Mutations in a minibinder against a Rap1a immunity protein

The site on this target, a Rap1a immunity protein domain-containing protein from Enterobacteriaceae, is a largely helical surface where methionines and leucines lie among acidic and basic side chains. A binder must cover the nonpolar groups without stranding the charges beside them. Nothing here is measured: structures and binding effects alike are computed.

Target sequence: MKEFSLFRLFFALVVIVGYSSNVSAMTVHDFISYKAMLMSANDPASPLTKDERAKIHLLEKMSNQNLSGIVDGALSLNDLSTLKGHSKIICYPAGEQLNVQKFSDHLADYYDHFEPSKRAVIASQRLGYFVTAFLIKSYPC

Starting binder: ERERERERERERELHATLKVYIRERLSSFNGNNFSFSAAFSSSSSSSGFLSIAEVDRHYRALRRIFRARERRRQQ

Backbone model:
């Protein structure tokens, strides 16, 4: 009885951890889709309702928070790499605070400058990977 | 002129297509459980109206129109 209950509890915990660990990272496609929605929501010519525009602006807040988290993680790992004797690969200006809205717009511009065949490949990448590559490109050492 | 009217017609068509896409993505929106990733769970959805390429094309078309308007406004 107790062994059966422990097994069920352990199995349930494994399943729950599996669901919780099923982190479907945002792709670049998801980010660009959001930017398209935002552009439509900010355009008076768009036939979107007031409710639809409000929901998209909530998405904007969430996207900006997500980007801030990604950048913070990438810069933190970059800074901590020096404690292991590695050189930094991102040289972010000291004392500069992230303007996340400006960064978001620049990230979209970076995506847009690629050729269509490259954009198709990039679109399937994890957003965090693309953001980190953009940081390396934008703030070279 | 006629060129401006054609551009406005294209703009209206782009927004109309995006509105269908937007409604679909927002249909899972629940004020208590809405998450950014849930709105874009495209990998698990087979009901996507627009492919990656189509979203990309619509986005770029709207950006071109927006930039052209910003240039005219700044002159």

The 75-residue binder has three helices. Each variant is built on the running best, initially the starting design, and compared with it. All mutations are in the binder.

Variant 1. F40I changes a helix 2 phenylalanine lying against target Asp30, Ser33, Tyr34, Met37 and Leu59, while R67Y changes a helix 3 arginine that grazes target Asp112. Predicted binding is about the same, so the start remains the running best. Ile40 gives up Ser33 and Leu59 but keeps the rest, and Tyr67 only brushes target Asp109. A branched hydrocarbon may cover enough of this patch.

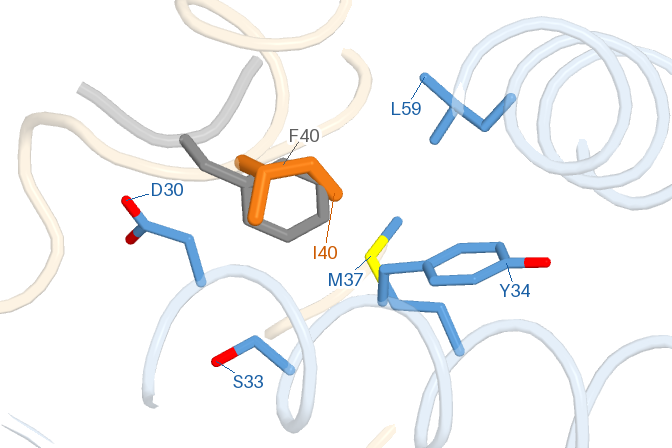
Binder mutation F40I beside target Asp30, Ser33, Tyr34, Met37 and Leu59, with the old side chain gray, the new one orange and target residues blue. In every panel, a dashed line is a polar contact in that particular model; only those that persist from model to model count as bonds in the text.

Variant 2. H15K and L26N both fall in helix 1. His15 hydrogen-bonds to target Ser40 and Asp43, and Leu26 rests on target Met37, Glu52 and Lys55. The variant is predicted to bind far worse and is dropped. No reliable placement emerges. Lysine may miss the ring's hydrogen-bond geometry, or asparagine may be too polar for Met37.

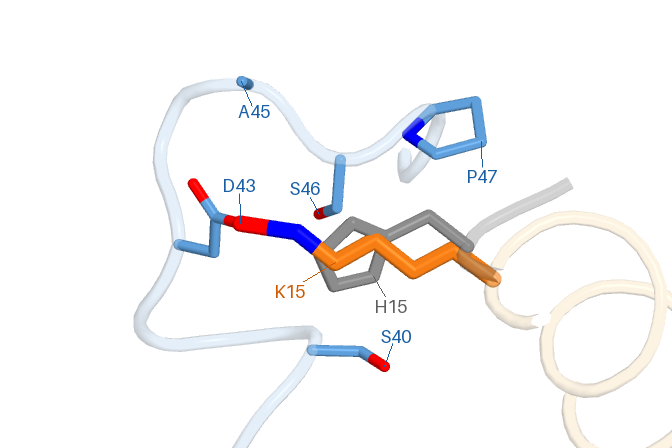
H15K with target Ser40, Asp43, Ala45, Ser46 and Pro47.

Variant 3. F36N replaces a helix 2 ring that contacts target Met26, Tyr34, Leu59, Met62 and Ser63. It comes with R69V, at a helix 3 arginine just reaching target Asp43. Predicted binding is worse, and neither is kept. The complex is uncertain, but a small amide would probably cover this broad nonpolar patch poorly.

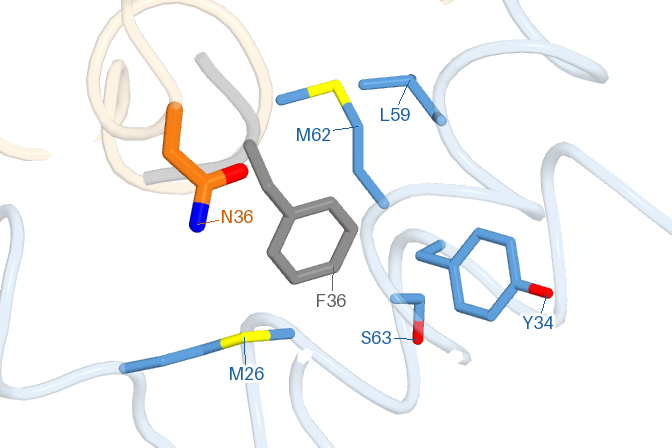
F36N with target Met26, Tyr34, Leu59, Met62 and Ser63.

Variant 4. F40Y adds a hydroxyl to the ring beside target Tyr34 and Met37, and Y59I removes a helix 3 ring lying on target Ile32, Lys35 and Ala36. This pair is predicted to bind worse and is discarded. Its contacts are unresolved. The hydroxyl may lack room, or isoleucine may be too short to span the tyrosine's site.

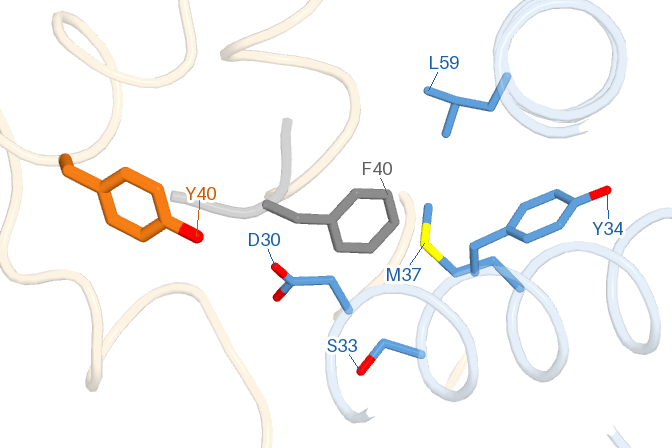
F40Y, laid onto the earlier design's pose, with target Asp30, Ser33, Tyr34, Met37 and Leu59.

Variant 5. Y59F strips the hydroxyl from that same helix 3 tyrosine, while R63E reverses a charge on a residue that touches target Met39 and pairs with target Asp109. The prediction is for worse binding, so the running best stands. With no dependable structure, repulsion between Glu63 and Asp109 is a plausible cause, though the missing hydroxyl may also matter.

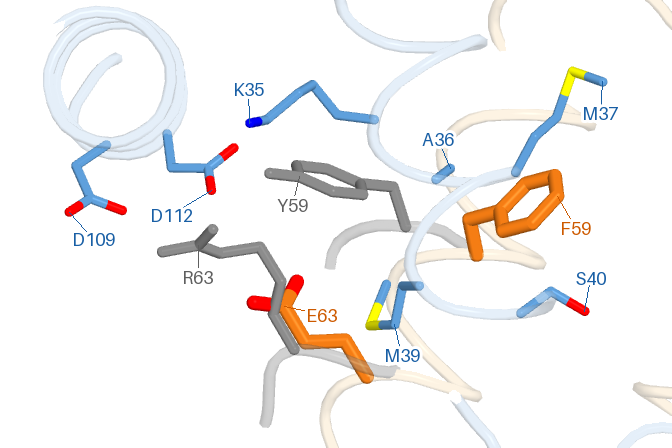
Y59F and R63E with target Lys35, Ala36, Met37, Met39, Ser40, Asp109 and Asp112.

Variant 6. E24F alters a helix 1 glutamate with no steady target contact, and L62F enlarges a helix 3 leucine resting on target Met39. The variant is predicted to bind worse and is set aside. Its docking is uncertain. A rigid ring may crowd Met39, or the new ring at position 24 may disturb the binder itself.

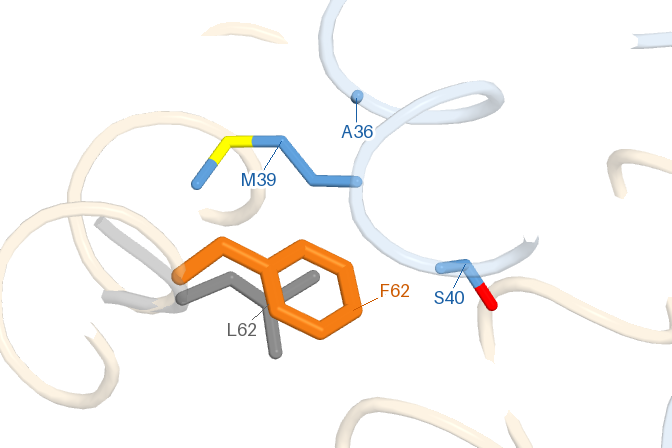
L62F with target Ala36, Met39 and Ser40.

Variant 7. Y21H changes a helix 1 tyrosine hydrogen-bonded to target Ser33, and F34Y changes a loop phenylalanine touching target Leu58 and Met62. Predicted binding is essentially unchanged, and neither mutation is adopted. His21 retains the hydrogen bond. Tyr34 of the binder only skims Met62, but binder Phe29 now contacts that methionine, which may compensate.

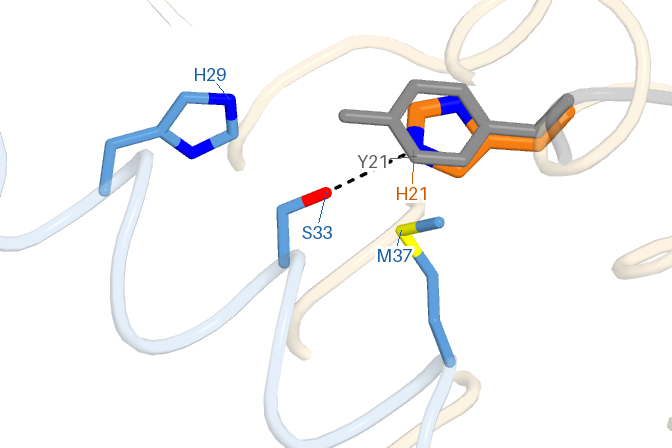
Y21H with target His29, Ser33 and Met37.

Variant 8. L26Y enlarges the leucine beside target Met37, Glu52 and Lys55, while F40N shrinks the ring on target Tyr34, Met37 and Leu59. Together they are predicted to bind worse and are rejected. The binder has no well-defined position. Both original residues cover Met37, so excess bulk from one or polarity from the other could spoil that packing.

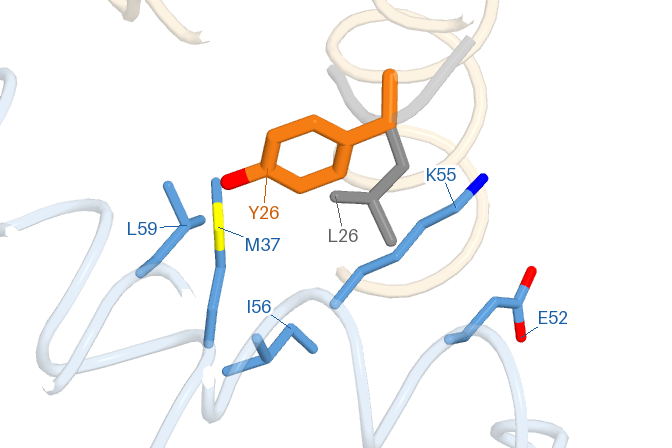
L26Y with target Met37, Glu52, Lys55, Ile56 and Leu59.

Variant 9. I22L shifts the branch point of a helix 1 residue seated against target Met37, Leu48 and Ile56. F40Y again adds a hydroxyl to the ring near target Tyr34. Predicted binding is worse, leaving the running best in place. Contacts cannot be assigned. Tyr40 is shared with variant 4 and is therefore suspect, although it never appears alone.

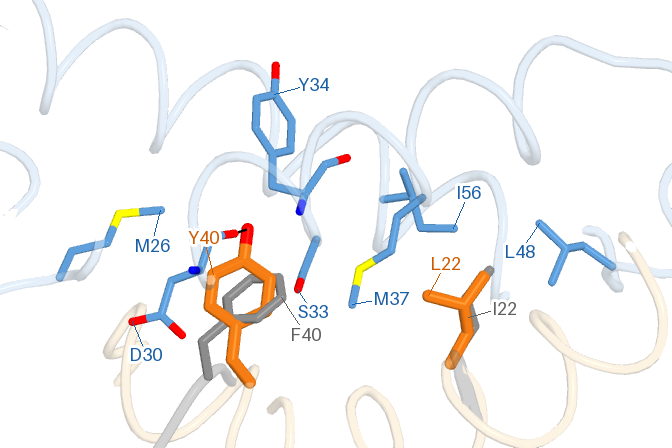
F40Y and I22L with target Met26, Asp30, Ser33, Tyr34, Met37, Leu48 and Ile56.

Variant 10. F34L removes the loop ring from target Leu58 and Met62, and V55L lengthens a helix 3 valine touching target His29 and Ser33. The variant is predicted to bind about as well and is not retained. Leu55 keeps the same partners, while Leu34 hardly reaches Met62. As in variant 7, the packing at position 34 seems dispensable.

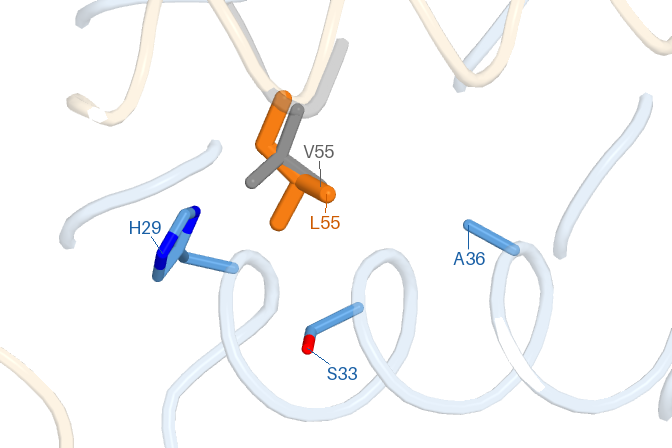
V55L with target His29, Ser33 and Ala36.

Variant 11. L26P replaces the helix 1 leucine on target Met37, Glu52 and Lys55, and I52P replaces a helix 3 isoleucine on target His29. Far worse binding is predicted, and both are dropped. No trustworthy complex results. Proline lacks the backbone NH used in helical hydrogen bonding, so either helix may distort, in addition to any lost packing.

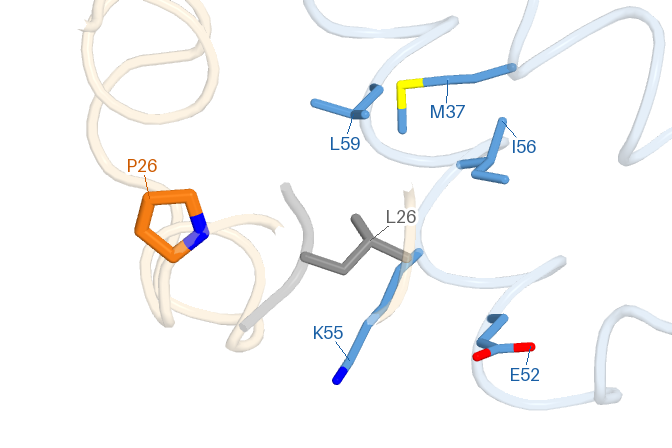
L26P, laid onto the earlier design's pose, with target Met37, Glu52, Lys55, Ile56 and Leu59.

Variant 12. F34K puts a charge in place of the loop ring on target Leu58 and Met62. D56E lengthens a helix 3 aspartate that hydrogen-bonds to target Tyr111 and forms a salt bridge with target Arg119. The variant is predicted to bind far better and becomes the running best. Glu56 keeps both bonds, Lys34 only grazes Met62, and binder Phe29 again picks up that methionine. These contacts do not explain so large a gain. Glutamate may reach its partners more easily and suits a helix better, while lysine may suit an exposed loop, but neither is isolated.

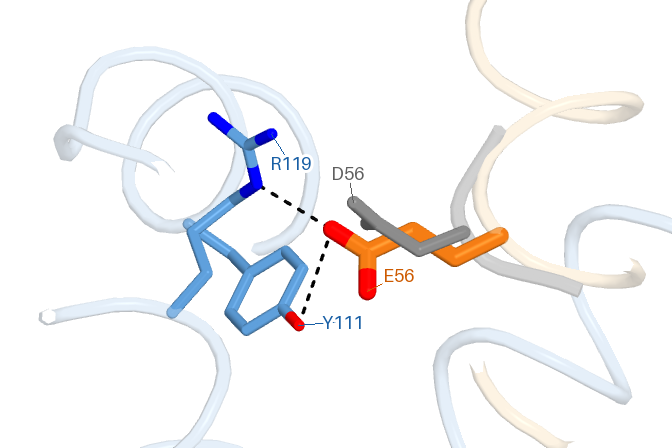
D56E with target Tyr111 and Arg119.

Variant 13. F36S removes the ring spanning target Met26, Tyr34, Leu59, Met62 and Ser63, and V55N makes the valine on target Ser33 polar. Predicted binding is far worse, so variant 12 remains the running best. Ser36 holds only Met62, and binder Phe40 loses target Met37. Asn55 touches target His29 and gains a hydrogen bond to Ser33. Together with variant 3, this suggests that position 36 needs nonpolar bulk, though Asn55 may share the blame.

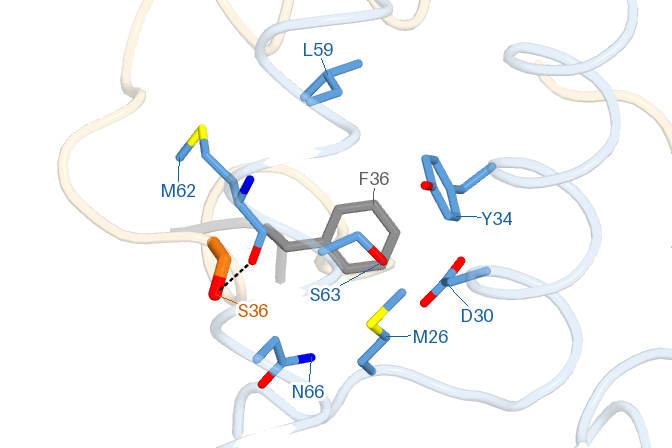
F36S with target Met26, Asp30, Tyr34, Leu59, Met62, Ser63 and Asn66.

Variant 14. I52V trims the isoleucine on target His29. R60M neutralizes a helix 3 arginine that, in the running best, makes a salt bridge and a backbone hydrogen bond with target Asp112 but sits close to target Arg119. This variant is predicted to bind better, and both mutations carry forward. Val52 still touches His29, and Met60 lies against Asp112 and Arg119. Binder Tyr59 gains target Tyr111, while binder Tyr21 leaves target Ser33. Relief of repulsion from Arg119 may outweigh the lost bonds, though Val52 could also contribute.

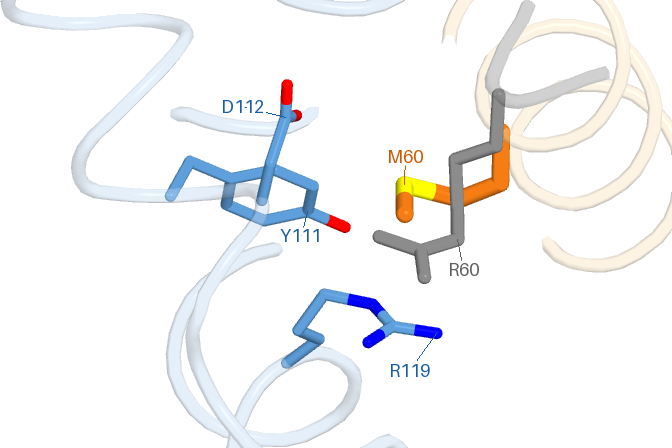
R60M with target Tyr111, Asp112 and Arg119.

Variant 15. R25L changes a helix 1 arginine resting on target Met37, and F40L changes the ring now touching target Asp30, Ser33, Tyr34 and Met37. The pair is predicted to bind far worse and is discarded. Leu25 stays on Met37, but Leu40 keeps only Asp30, and binder Tyr21 and Leu26 also lose Met37. Packing around that methionine appears to loosen. Ile40 kept Tyr34 and Met37 in variant 1, so shape may matter more than aromaticity, although R25L could be responsible too.

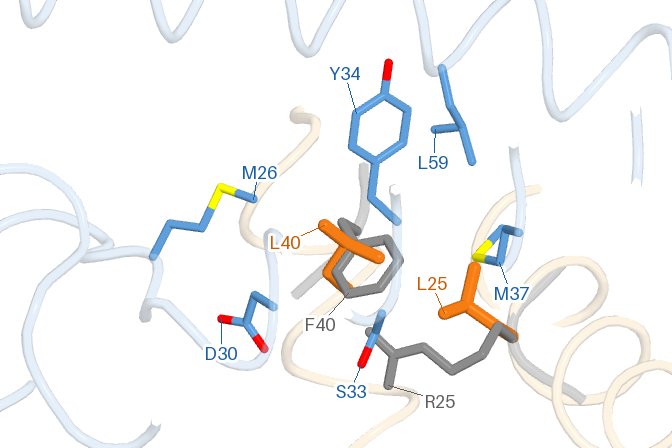
F40L and R25L with target Met26, Asp30, Ser33, Tyr34, Met37 and Leu59.

Variant 16. E11A removes a helix 1 carboxylate close to target Asp43, and F66Q replaces a helix 3 ring lying on target Met39. Better binding is predicted, making this the running best. Ala11 has no steady contact and Gln66 scarcely touches Met39, which binder Tyr59 now reaches. Removing an acid near an acid probably eases repulsion, but the two mutations' shares cannot be separated.

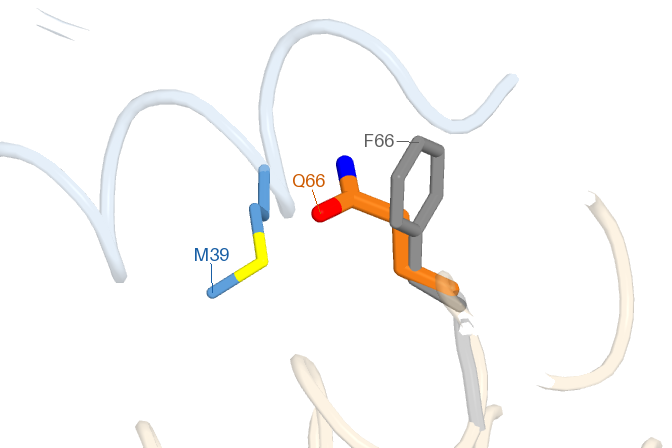
F66Q with target Met39.

Variant 16 is the overall best, carrying E11A, F34K, I52V, D56E, R60M and F66Q. It is predicted to bind far better than the start, with a confidently modelled interface.

Final binder: ERERERERERARELHATLKVYIRERLSSFNGNNKSFSAAFSSSSSSSGFLSVAEVERHYMALRRIQRARERRRQQ

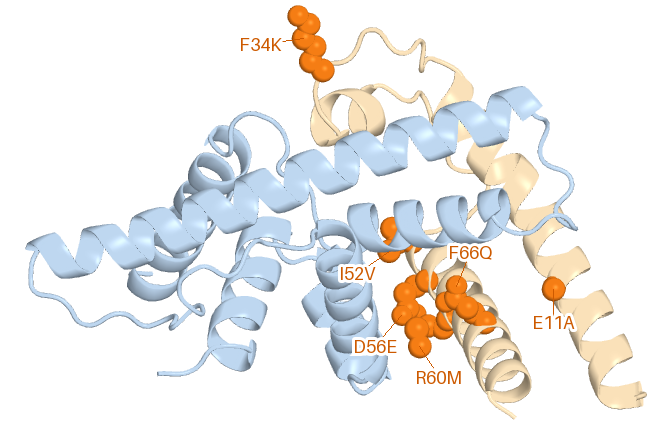
The whole final complex, with the target pale blue, the binder pale orange and side chains that differ from the start as orange spheres.

The predictions favor a well-fitted nonpolar center, although paired mutations leave each position's role an inference. Binder Phe36 covers target Met26, Tyr34, Leu59 and Met62, with Phe29 alongside, while binder Ile22, Leu26 and Phe40 surround target Met37. Position 36 appears to need a large hydrophobic group, position 26 a leucine-sized one, and position 40 phenylalanine or possibly isoleucine. Binder Tyr59 lies across target Ile32, Lys35 and Ala36 and ends up hydrogen-bonded to target Asp112. Position 34 accepts varied side chains.

Around this center, the predictions favor matched polar partners: binder His15 with target Ser40 and Asp43, Lys19 with target Glu52, Glu56 with target Tyr111 and Arg119, and Arg63 with target Asp109 and Asp112. Neutral residues appear preferable at binder positions 11 and 60. The features to avoid are like charges facing target Asp43, Asp109 or Arg119, small polar residues in the nonpolar center, tyrosine or leucine at binder position 40, and proline in the contacting helices.